Biochemist: The binder covers a mostly helical face of an RNA-binding protein from an unclassified Bdellovibrio, possibly a single domain of it.

The target sequence is MSEVKPHIVRRTKTIDEVPKSFQGNLPKEQVVEDLKNRIEGLLKMIVEDSNDVGISVVQGERTTVFAVSCQRHNIARILGRKGKTIDAIRTLVTSVTGRYGFRAVVEVPYFEEVKISE

The starting 70-residue minibinder is MSEEFKEALYAFAKDYGEGRPDVEMMKGYLQFYDEFGAFSPALAEVFLDSAERSGDEALYERFKEILAAQ

Computed backbone of the complex, before any changes:
């Protein structure tokens, strides 16, 4: 039994299938994987070096976490002024996951606990 | 902001909004518009209809302004 369906490869009528699938009938793990890839793609377009950006998924007790990884020099672009860029991404994620009936958050890295020097 | 970035935002909304974006999705796109000037006229048209049906006057006026600026 294969976990990964070759639906990515099988696309005879993708548009005809997509409307029904995206109206709240997709399994959570498919939505999570799709969101991960889309958010990753958006962030890669925002930062200077796209190879420095990734997203991993951590399943919490009640919350799915999209954990952003990047190098220190890219964090400011991911956050945006006053956190507005990452807040926009969080809002989009909340819109989708709420529609599919689960809670998710987007976390950005905090580089080292620099409590005494900044 | 790149044309590729705008296309990705449009595809996201189309796949998950499909003519019925909820208020949260519309607010998220307004945040992107405010932050980047990233704008898809086709998306604004879709959201205008949804904002009208939602009864959120402020949201409706924002998308109306965005379309008019085209």
């Amino acid at each position: 039994m294969s976990e990964v369906k070759p639906h990515i490869v099988r696309r005879t009528k993708t548009i005809d299938e997509v409307p029904k699938s995206f109206q709240g009938n997709l399994p959570k793990e498919q939505v999570v994987e799709d969101l991960k890839n889309r958010i990753e793609g958006l962030l890669k377009m925002i930062v200077e070096d796209s190879n420095d950006v990734g997203i991993s998924v951590v399943q919490g007790e009640r919350t799915t976490v999209f954990a952003v990884s990047c190098q220190r020099h890219n964090i400011a672009r991911i956050l945006g002024r006053k956190g507005k860029t990452i807040d926009a991404i969080r809002t989009l994620v909340t819109s989708v996951t709420g529609r599919y009936g689960f809670r998710a958050v987007v976390e950005v890295p905090y580089f080292e606990e620099v409590k005494i020097s900044e | 902001m790149s044309e590729e970035f705008k296309e990705a935002l449009y595809a996201f909304a189309k796949d998950y909004g499909e003519g019925r974006p909820d208020v949260e999705m519309m607010k998220g796109y307004l945040q992107f518009y405010d932050e980047f000037g990233a704008f898809s006229p086709a998306l604004a048209e879709v959201f205008l209809d949804s904002a009208e049906r939602s009864g959120d006057e402020a949201l409706y006026e924002r998308f109306k302004e965005i379309l008019a600026a085209q």

What is on that face?

Structural biologist: A hydrophobic patch, including target Leu42, Met45, Ile46, Leu92 and Val96, bordered by polar residues such as Arg38, Ser95 and Arg99. The binder's first two helices lie across it. All structures and binding changes here are computed, not measured.

Biochemist: What is the expected effect of G28A/F36Q, both in the binder's second helix?

Structural biologist: Binding is expected to stay about the same, so the parent sequence stands. Ala28 rests against target Ala88, Thr91 and Leu92, which glycine only grazes. Gln36 trades phenylalanine's packing against target Ile46 and Thr85 for a hydrogen bond to Thr85. A gain and a loss may cancel.

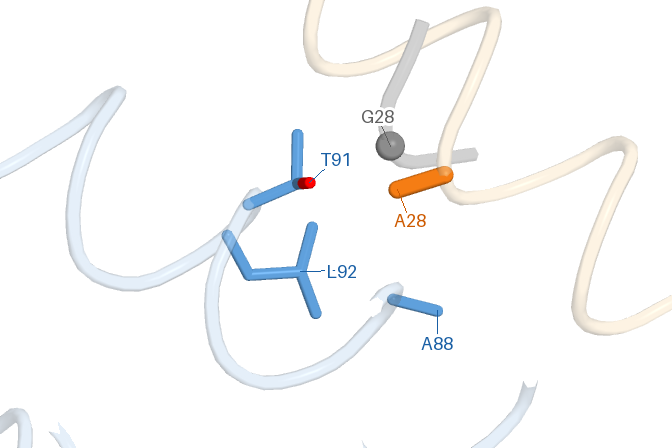
G28A beside target Ala88, Thr91 and Leu92, with the old side chain gray, the new one orange and target residues blue. The close-ups each come from a single predicted structure, whose polar contacts are dashed; only those that persist from model to model count as bonds in the text.

Biochemist: How would you characterise G28A/E35Q, in the same helix?

Structural biologist: Greatly improved predicted binding, and this mutant becomes the parent sequence. Ala28 makes the same contacts, and alanine favors a helix more than glycine does. Gln35, like the glutamate, only skims target Lys84 and Thr85. Filling the gap at 28 plausibly helps, but neither replacement is seen alone.

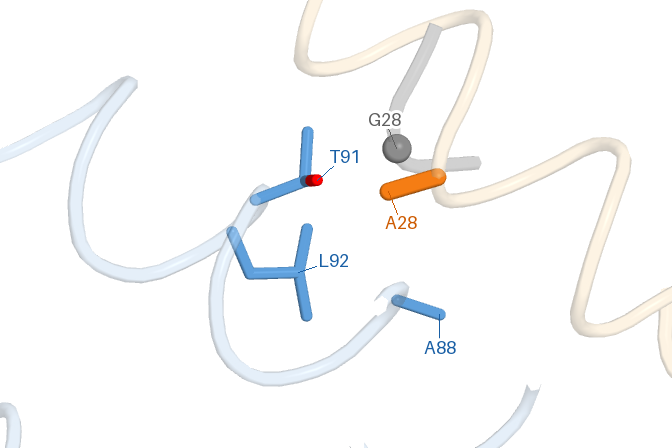
G28A with target Ala88, Thr91 and Leu92.

Biochemist: Does Y29M/F36R, also in the second helix, outperform the new parent sequence?

Structural biologist: No, it is predicted to underperform. Met29 keeps tyrosine's contact with target Leu92, but Arg36 loses the ring's packing against Ile46 and Thr85, hardly reaching Ile46 and Arg77. A charge probably suits that spot poorly, though either replacement could contribute.

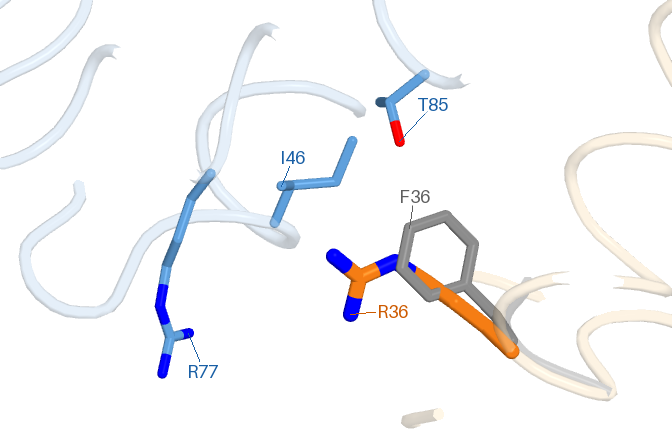
F36R with target Ile46, Arg77 and Thr85.

Biochemist: Is F32A/Q35H, in that helix again, worse at binding than the parent sequence?

Structural biologist: Yes, far worse in the prediction, with no reliable placement on the target. Phe32 normally covers target Ala88, Ile89 and Leu92, while Gln35 is peripheral. Alanine would leave a hydrophobic cavity, although the histidine may matter too.

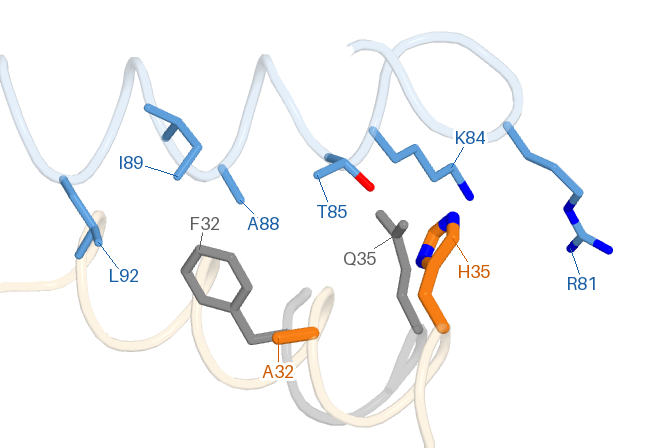
F32A/Q35H laid onto the parent's pose, with target Arg81, Lys84, Thr85, Ala88, Ile89 and Leu92.

Biochemist: What should F5I, in the first helix, do to binding?

Structural biologist: It is expected to diminish it. Phe5 spans target Leu42, Met45 and Ile46, whereas Ile5 reaches only Met45. The shorter, branched side chain apparently covers too little, despite new contacts from binder Ala8 and Gln31.

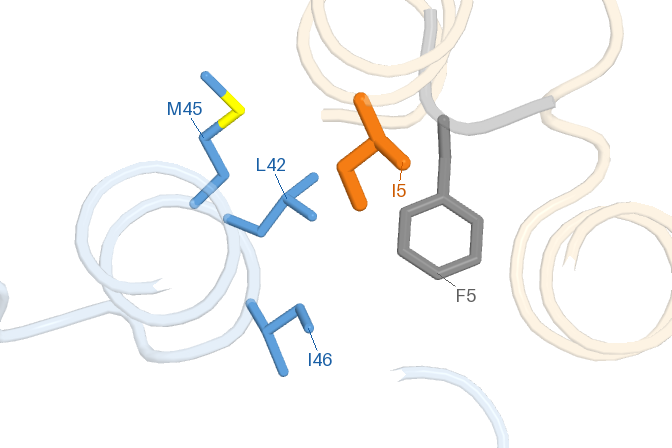
F5I with target Leu42, Met45 and Ile46.

Biochemist: How does M25P, early in the second helix, come out?

Structural biologist: With severely impaired predicted binding and no dependable binding mode. Met25 only brushes target Leu92, Ser95 and Val96, so I suspect the backbone: proline lacks an amide hydrogen and can distort a helix.

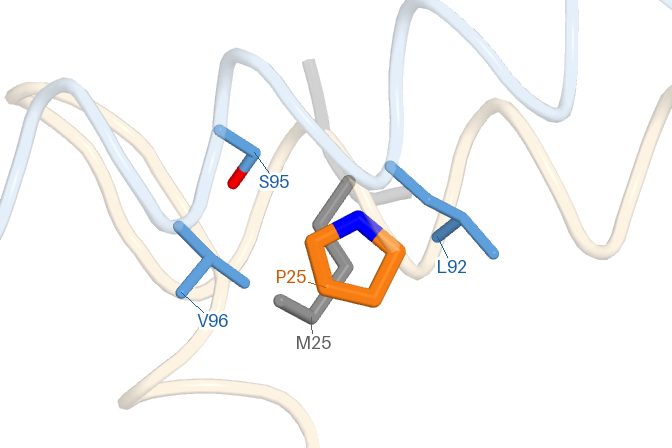
M25P laid onto the parent's pose, with target Leu92, Ser95 and Val96.

Biochemist: Would L9M, in the first helix, beat the parent sequence?

Structural biologist: No, it is predicted to fall far behind. Met9 keeps leucine's contact with target Leu42 and adds Leu92. Elsewhere contacts come and go, with binder Asp15, Glu18 and Phe36 each losing one. The longer chain may disturb the fit, but the contacts don't explain so large a drop.

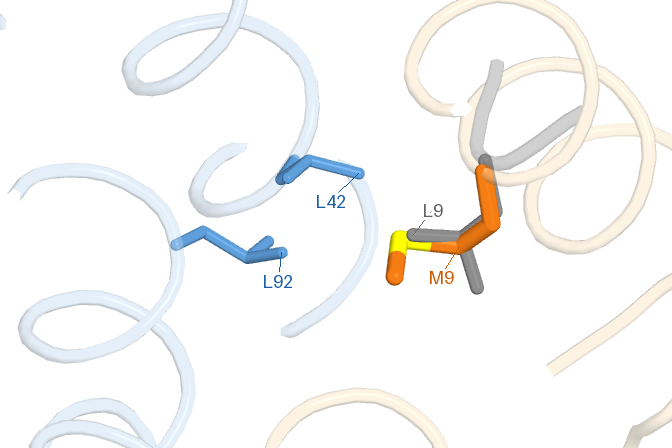
L9M with target Leu42 and Leu92.

Biochemist: Is S2A/E18L, at the amino terminus and in the loop after the first helix, a weaker binder?

Structural biologist: Yes, it is modelled as weaker. Ala2 loses serine's faint contact with target Met45. Glu18 lies against target Gln23 and hydrogen-bonds to its backbone; leucine cannot make that bond and meets target Val18 instead. That polar link may be the main loss.

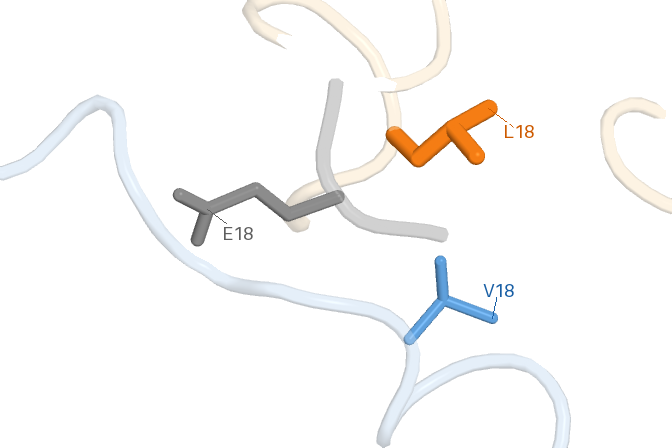
E18L near target Val18, with the old binder laid onto the new pose.

Biochemist: What do you expect from S54T, in the third helix?

Structural biologist: Enhanced predicted binding, and it is carried forward. Neither serine nor threonine keeps any contact with the target. Binder Glu4 now meets target Met45 and binder Glu24 meets target Ser95, so the effect may be indirect, but the mechanism is unclear.

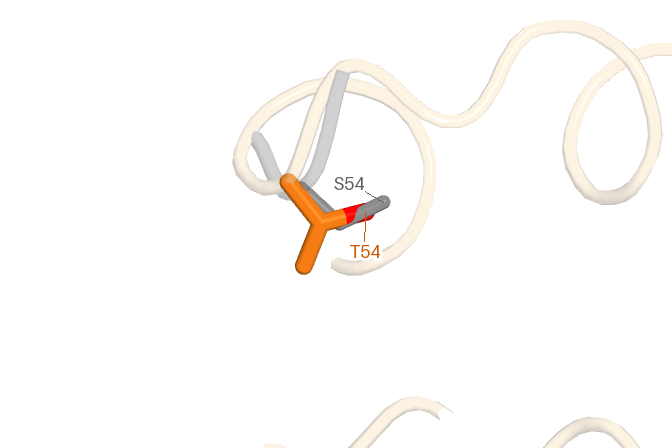
S54T, with the old binder laid onto the new pose and no target residue close enough to draw.

Biochemist: Characterise R20N, in the loop between the first two helices.

Structural biologist: Predicted binding is badly impaired, and the complex becomes uncertain. Binder Arg20 has a backbone-mediated hydrogen bond with target Arg99. Asparagine might change the loop's shape or lose a favorable charge, but that bond alone doesn't explain the result.

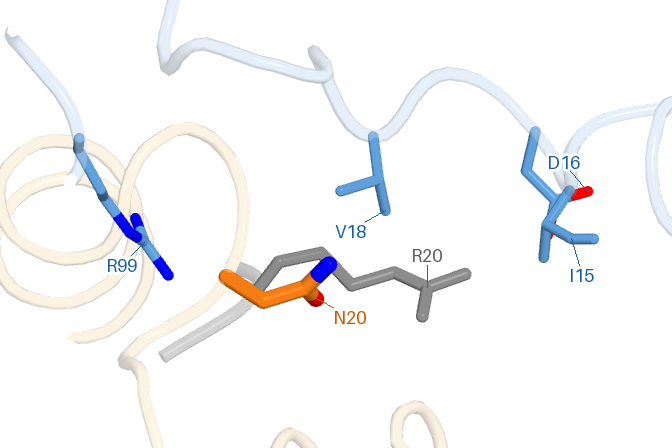
R20N laid onto the parent's pose, with target Ile15, Asp16, Val18 and Arg99.

Biochemist: Does E4R/E24K, one replacement in each of the first two helices, outperform the parent sequence?

Structural biologist: Yes, it is predicted to, and it becomes the new parent sequence. Arg4 has less contact with target Met45 than glutamate has, while Lys24 lies along target Thr91 and Ser95 just as Glu24 does. Both reverse a negative charge, so electrostatics may contribute, but no new salt bridge appears.

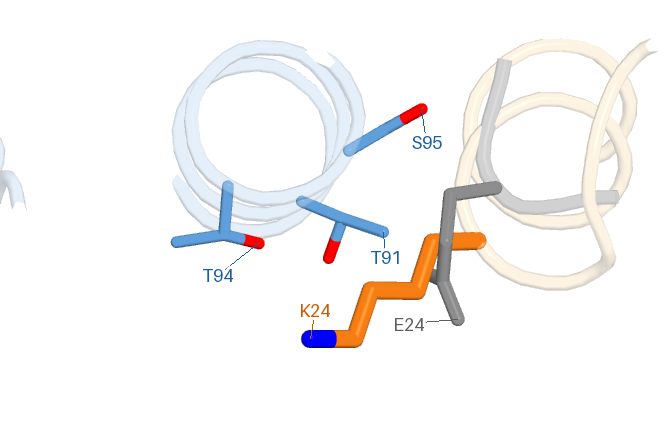
E24K with target Thr91, Thr94 and Ser95.

Biochemist: Is Q35F, in the second helix, worse than that?

Structural biologist: Yes, predicted binding is much worse. Gln35 leans on target Lys84, whereas Phe35 scarcely reaches Thr85. Binder Phe36 also loses target Ile46 and Thr85, and Lys24 loses Thr91. A bulky ring at this polar edge seems to unseat the helix.

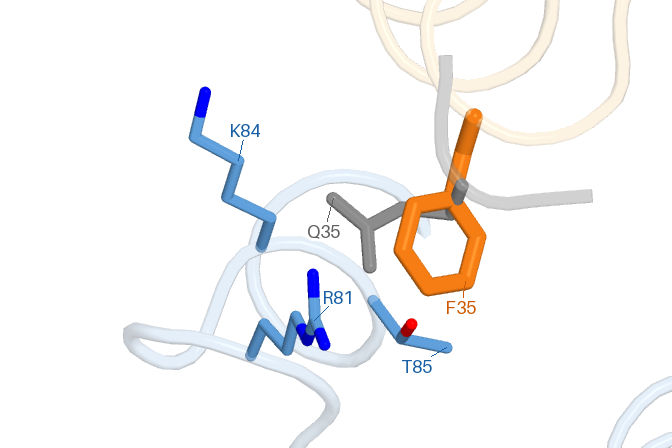
Q35F with target Arg81, Lys84 and Thr85.

Biochemist: What is the expected effect of F5L/Q31L, in the first and second helices?

Structural biologist: Essentially none, so neither replacement is kept. Leu5, like isoleucine, retains only target Met45. Leu31 extends glutamine's contact with target Ala88 to Lys84 and Asp87, and binder Gln35 gains a hydrogen bond to Thr85. Such gains may offset the missing ring.

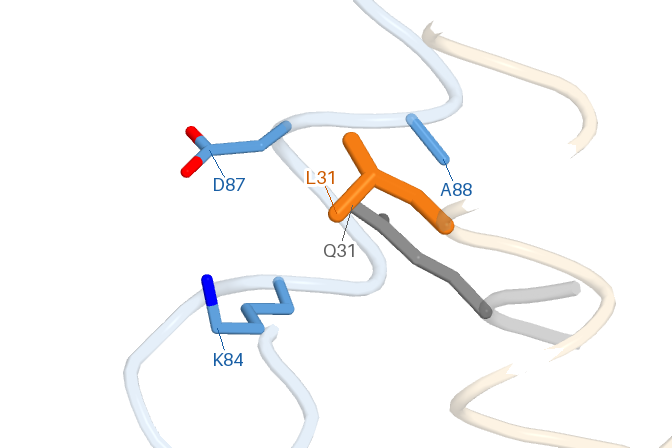
Q31L with target Lys84, Asp87 and Ala88.

Biochemist: How would you describe K24Q/R53K, in the second and third helices?

Structural biologist: Impaired binding, by prediction. Gln24 keeps target Ser95 but loses Thr91, and position 53 stays clear of the target with either residue. Lysine's reach or charge may matter at 24, although an indirect effect from 53 remains possible.

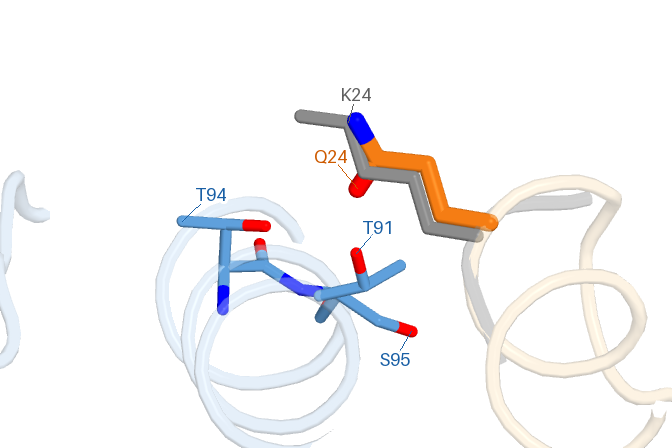
K24Q with target Thr91, Thr94 and Ser95.

Biochemist: Does F12E/D22Y, in the first helix and the following loop, improve on the parent sequence?

Structural biologist: No, it is predicted to do far worse, without a convincing docked arrangement. Phe12 nestles among target Leu35, Arg38, Leu92 and Val96, where glutamate would bury a charge. Tyr22 also removes the aspartate that hydrogen-bonds to target Ser95. Either could be costly.

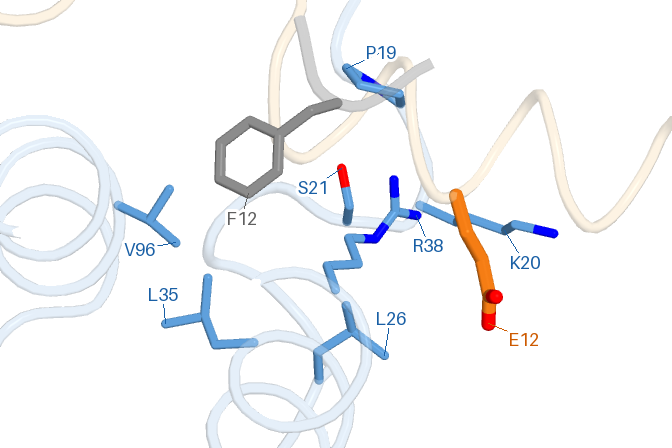
F12E laid onto the parent's pose, with target Pro19, Lys20, Ser21, Leu26, Leu35, Arg38 and Val96.

Biochemist: Is F5D/Y29H, in the first and second helices, a poorer binder?

Structural biologist: Yes, much poorer as modelled, and its position on the target is unresolved. Aspartate would put a charge against target Leu42, Met45 and Ile46, while histidine replaces the tyrosine covering Leu92. Both probably make the hydrophobic interface too polar.

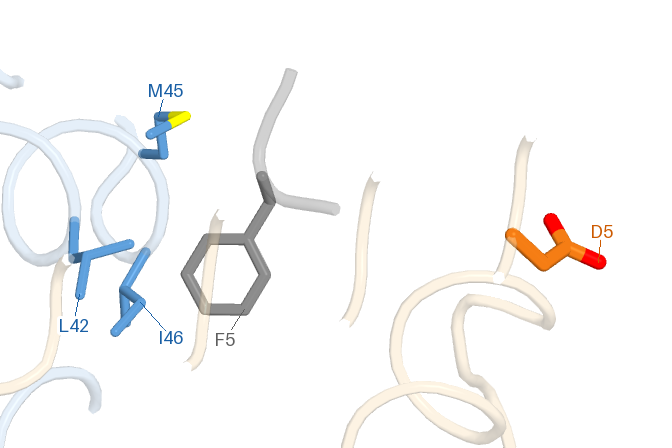
F5D laid onto the parent's pose, with target Leu42, Met45 and Ile46.

Biochemist: What should G17S, at the end of the first helix, do?

Structural biologist: It is expected to leave binding about unchanged, and the parent sequence stays. Glycine only skirts target Phe22 and Arg99. Ser17 adds a backbone-mediated hydrogen bond with Arg99, but such a bond may gain little when water can serve as well.

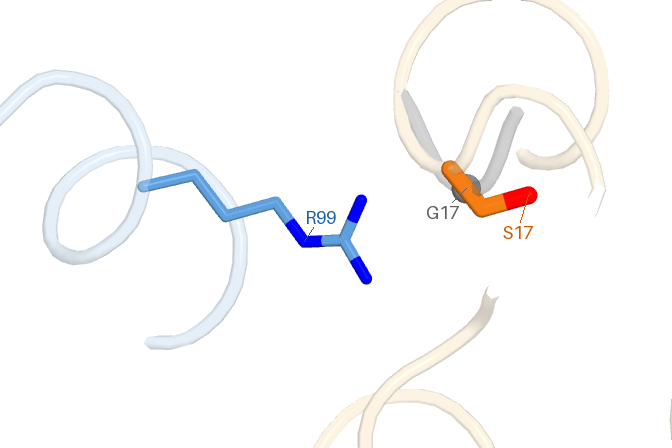
G17S with target Arg99, with the old binder laid onto the new pose.

Biochemist: And the outcome for G17K/F32M, in the first and second helices?

Structural biologist: Strongly impaired predicted binding, with no trustworthy complex. Lysine would bring bulk and positive charge near target Arg99, and methionine lacks the flat ring covering target Ala88, Ile89 and Leu92. Both mutants lacking Phe32 fare badly, but each carries another replacement.

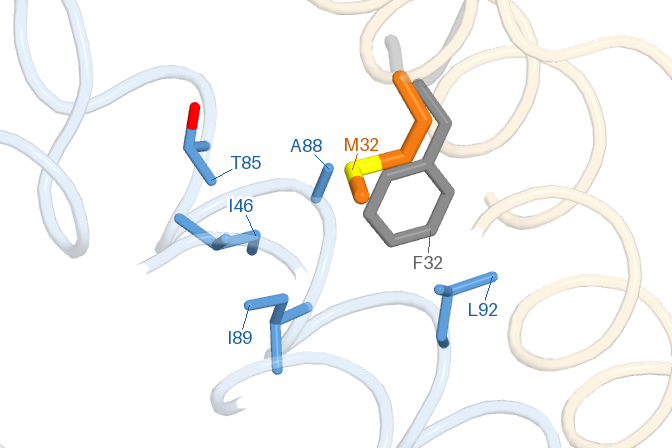
F32M with target Ile46, Thr85, Ala88, Ile89 and Leu92.

Biochemist: Does F5S/F36L, in those same helices, outperform the parent sequence?

Structural biologist: No, it is predicted to underperform by a wide margin and finds no well-defined fit. Phe5 and Phe36 both touch target Ile46. Shrinking them together, one to a polar serine, probably uncovers that end of the hydrophobic patch.

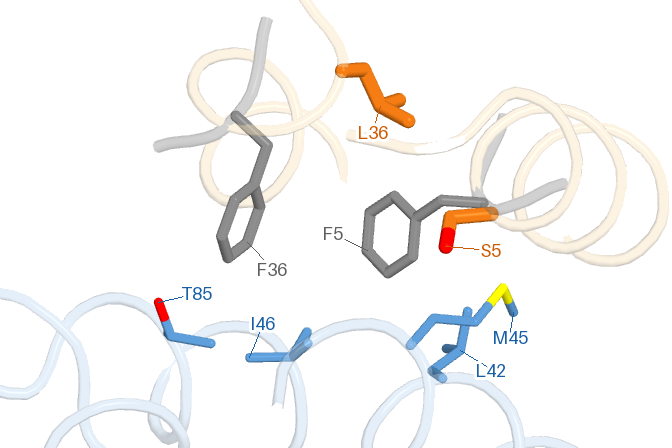
F5S/F36L laid onto the parent's pose, with target Leu42, Met45, Ile46 and Thr85.

Biochemist: Which design is best overall?

Structural biologist: The one carrying E4R/E24K/G28A/E35Q/S54T. It has a confidently modelled interface and is predicted to bind far better than the start.

Its sequence is MSERFKEALYAFAKDYGEGRPDVKMMKAYLQFYDQFGAFSPALAEVFLDSAERTGDEALYERFKEILAAQ

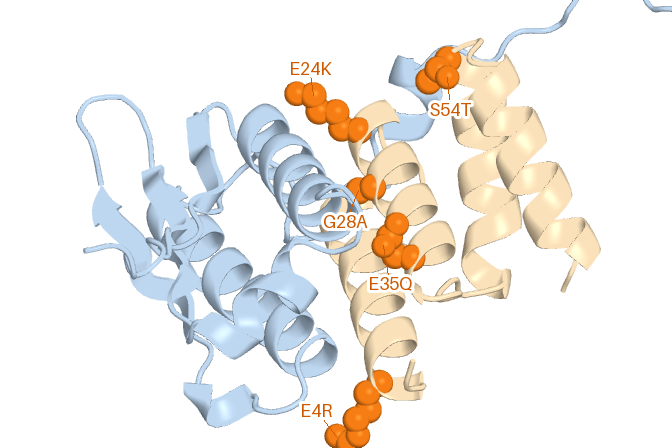
The whole final complex, with the target pale blue, the binder pale orange and side chains that differ from the start as orange spheres.

Biochemist: So what does this target want from a binder?

Structural biologist: The predictions favor a hydrophobic core of binder Phe5, Leu9, Phe12, Tyr29, Phe32 and Phe36 over target Leu35, Leu42, Met45, Ile46, Ile89, Leu92 and Val96, with a small alanine at 28 closing the gap. Single replacements support Phe5 and Leu9 directly; the case for the others rests on paired replacements and contacts.

Around that core they favor polar partners: binder Asp15 in a salt bridge with target Arg38, Tyr16 hydrogen-bonded to Asp34, Arg20 at Arg99 and Asp22 at Ser95. The first two are never varied. They also favor Gln35 at the edge, Arg4 and Lys24 as a pair, and Thr54 away from the interface.

They argue against charged or small polar residues in place of the core rings, methionine at 9, asparagine at 20, proline at 25 and phenylalanine at 35. An added contact does not by itself improve predicted binding.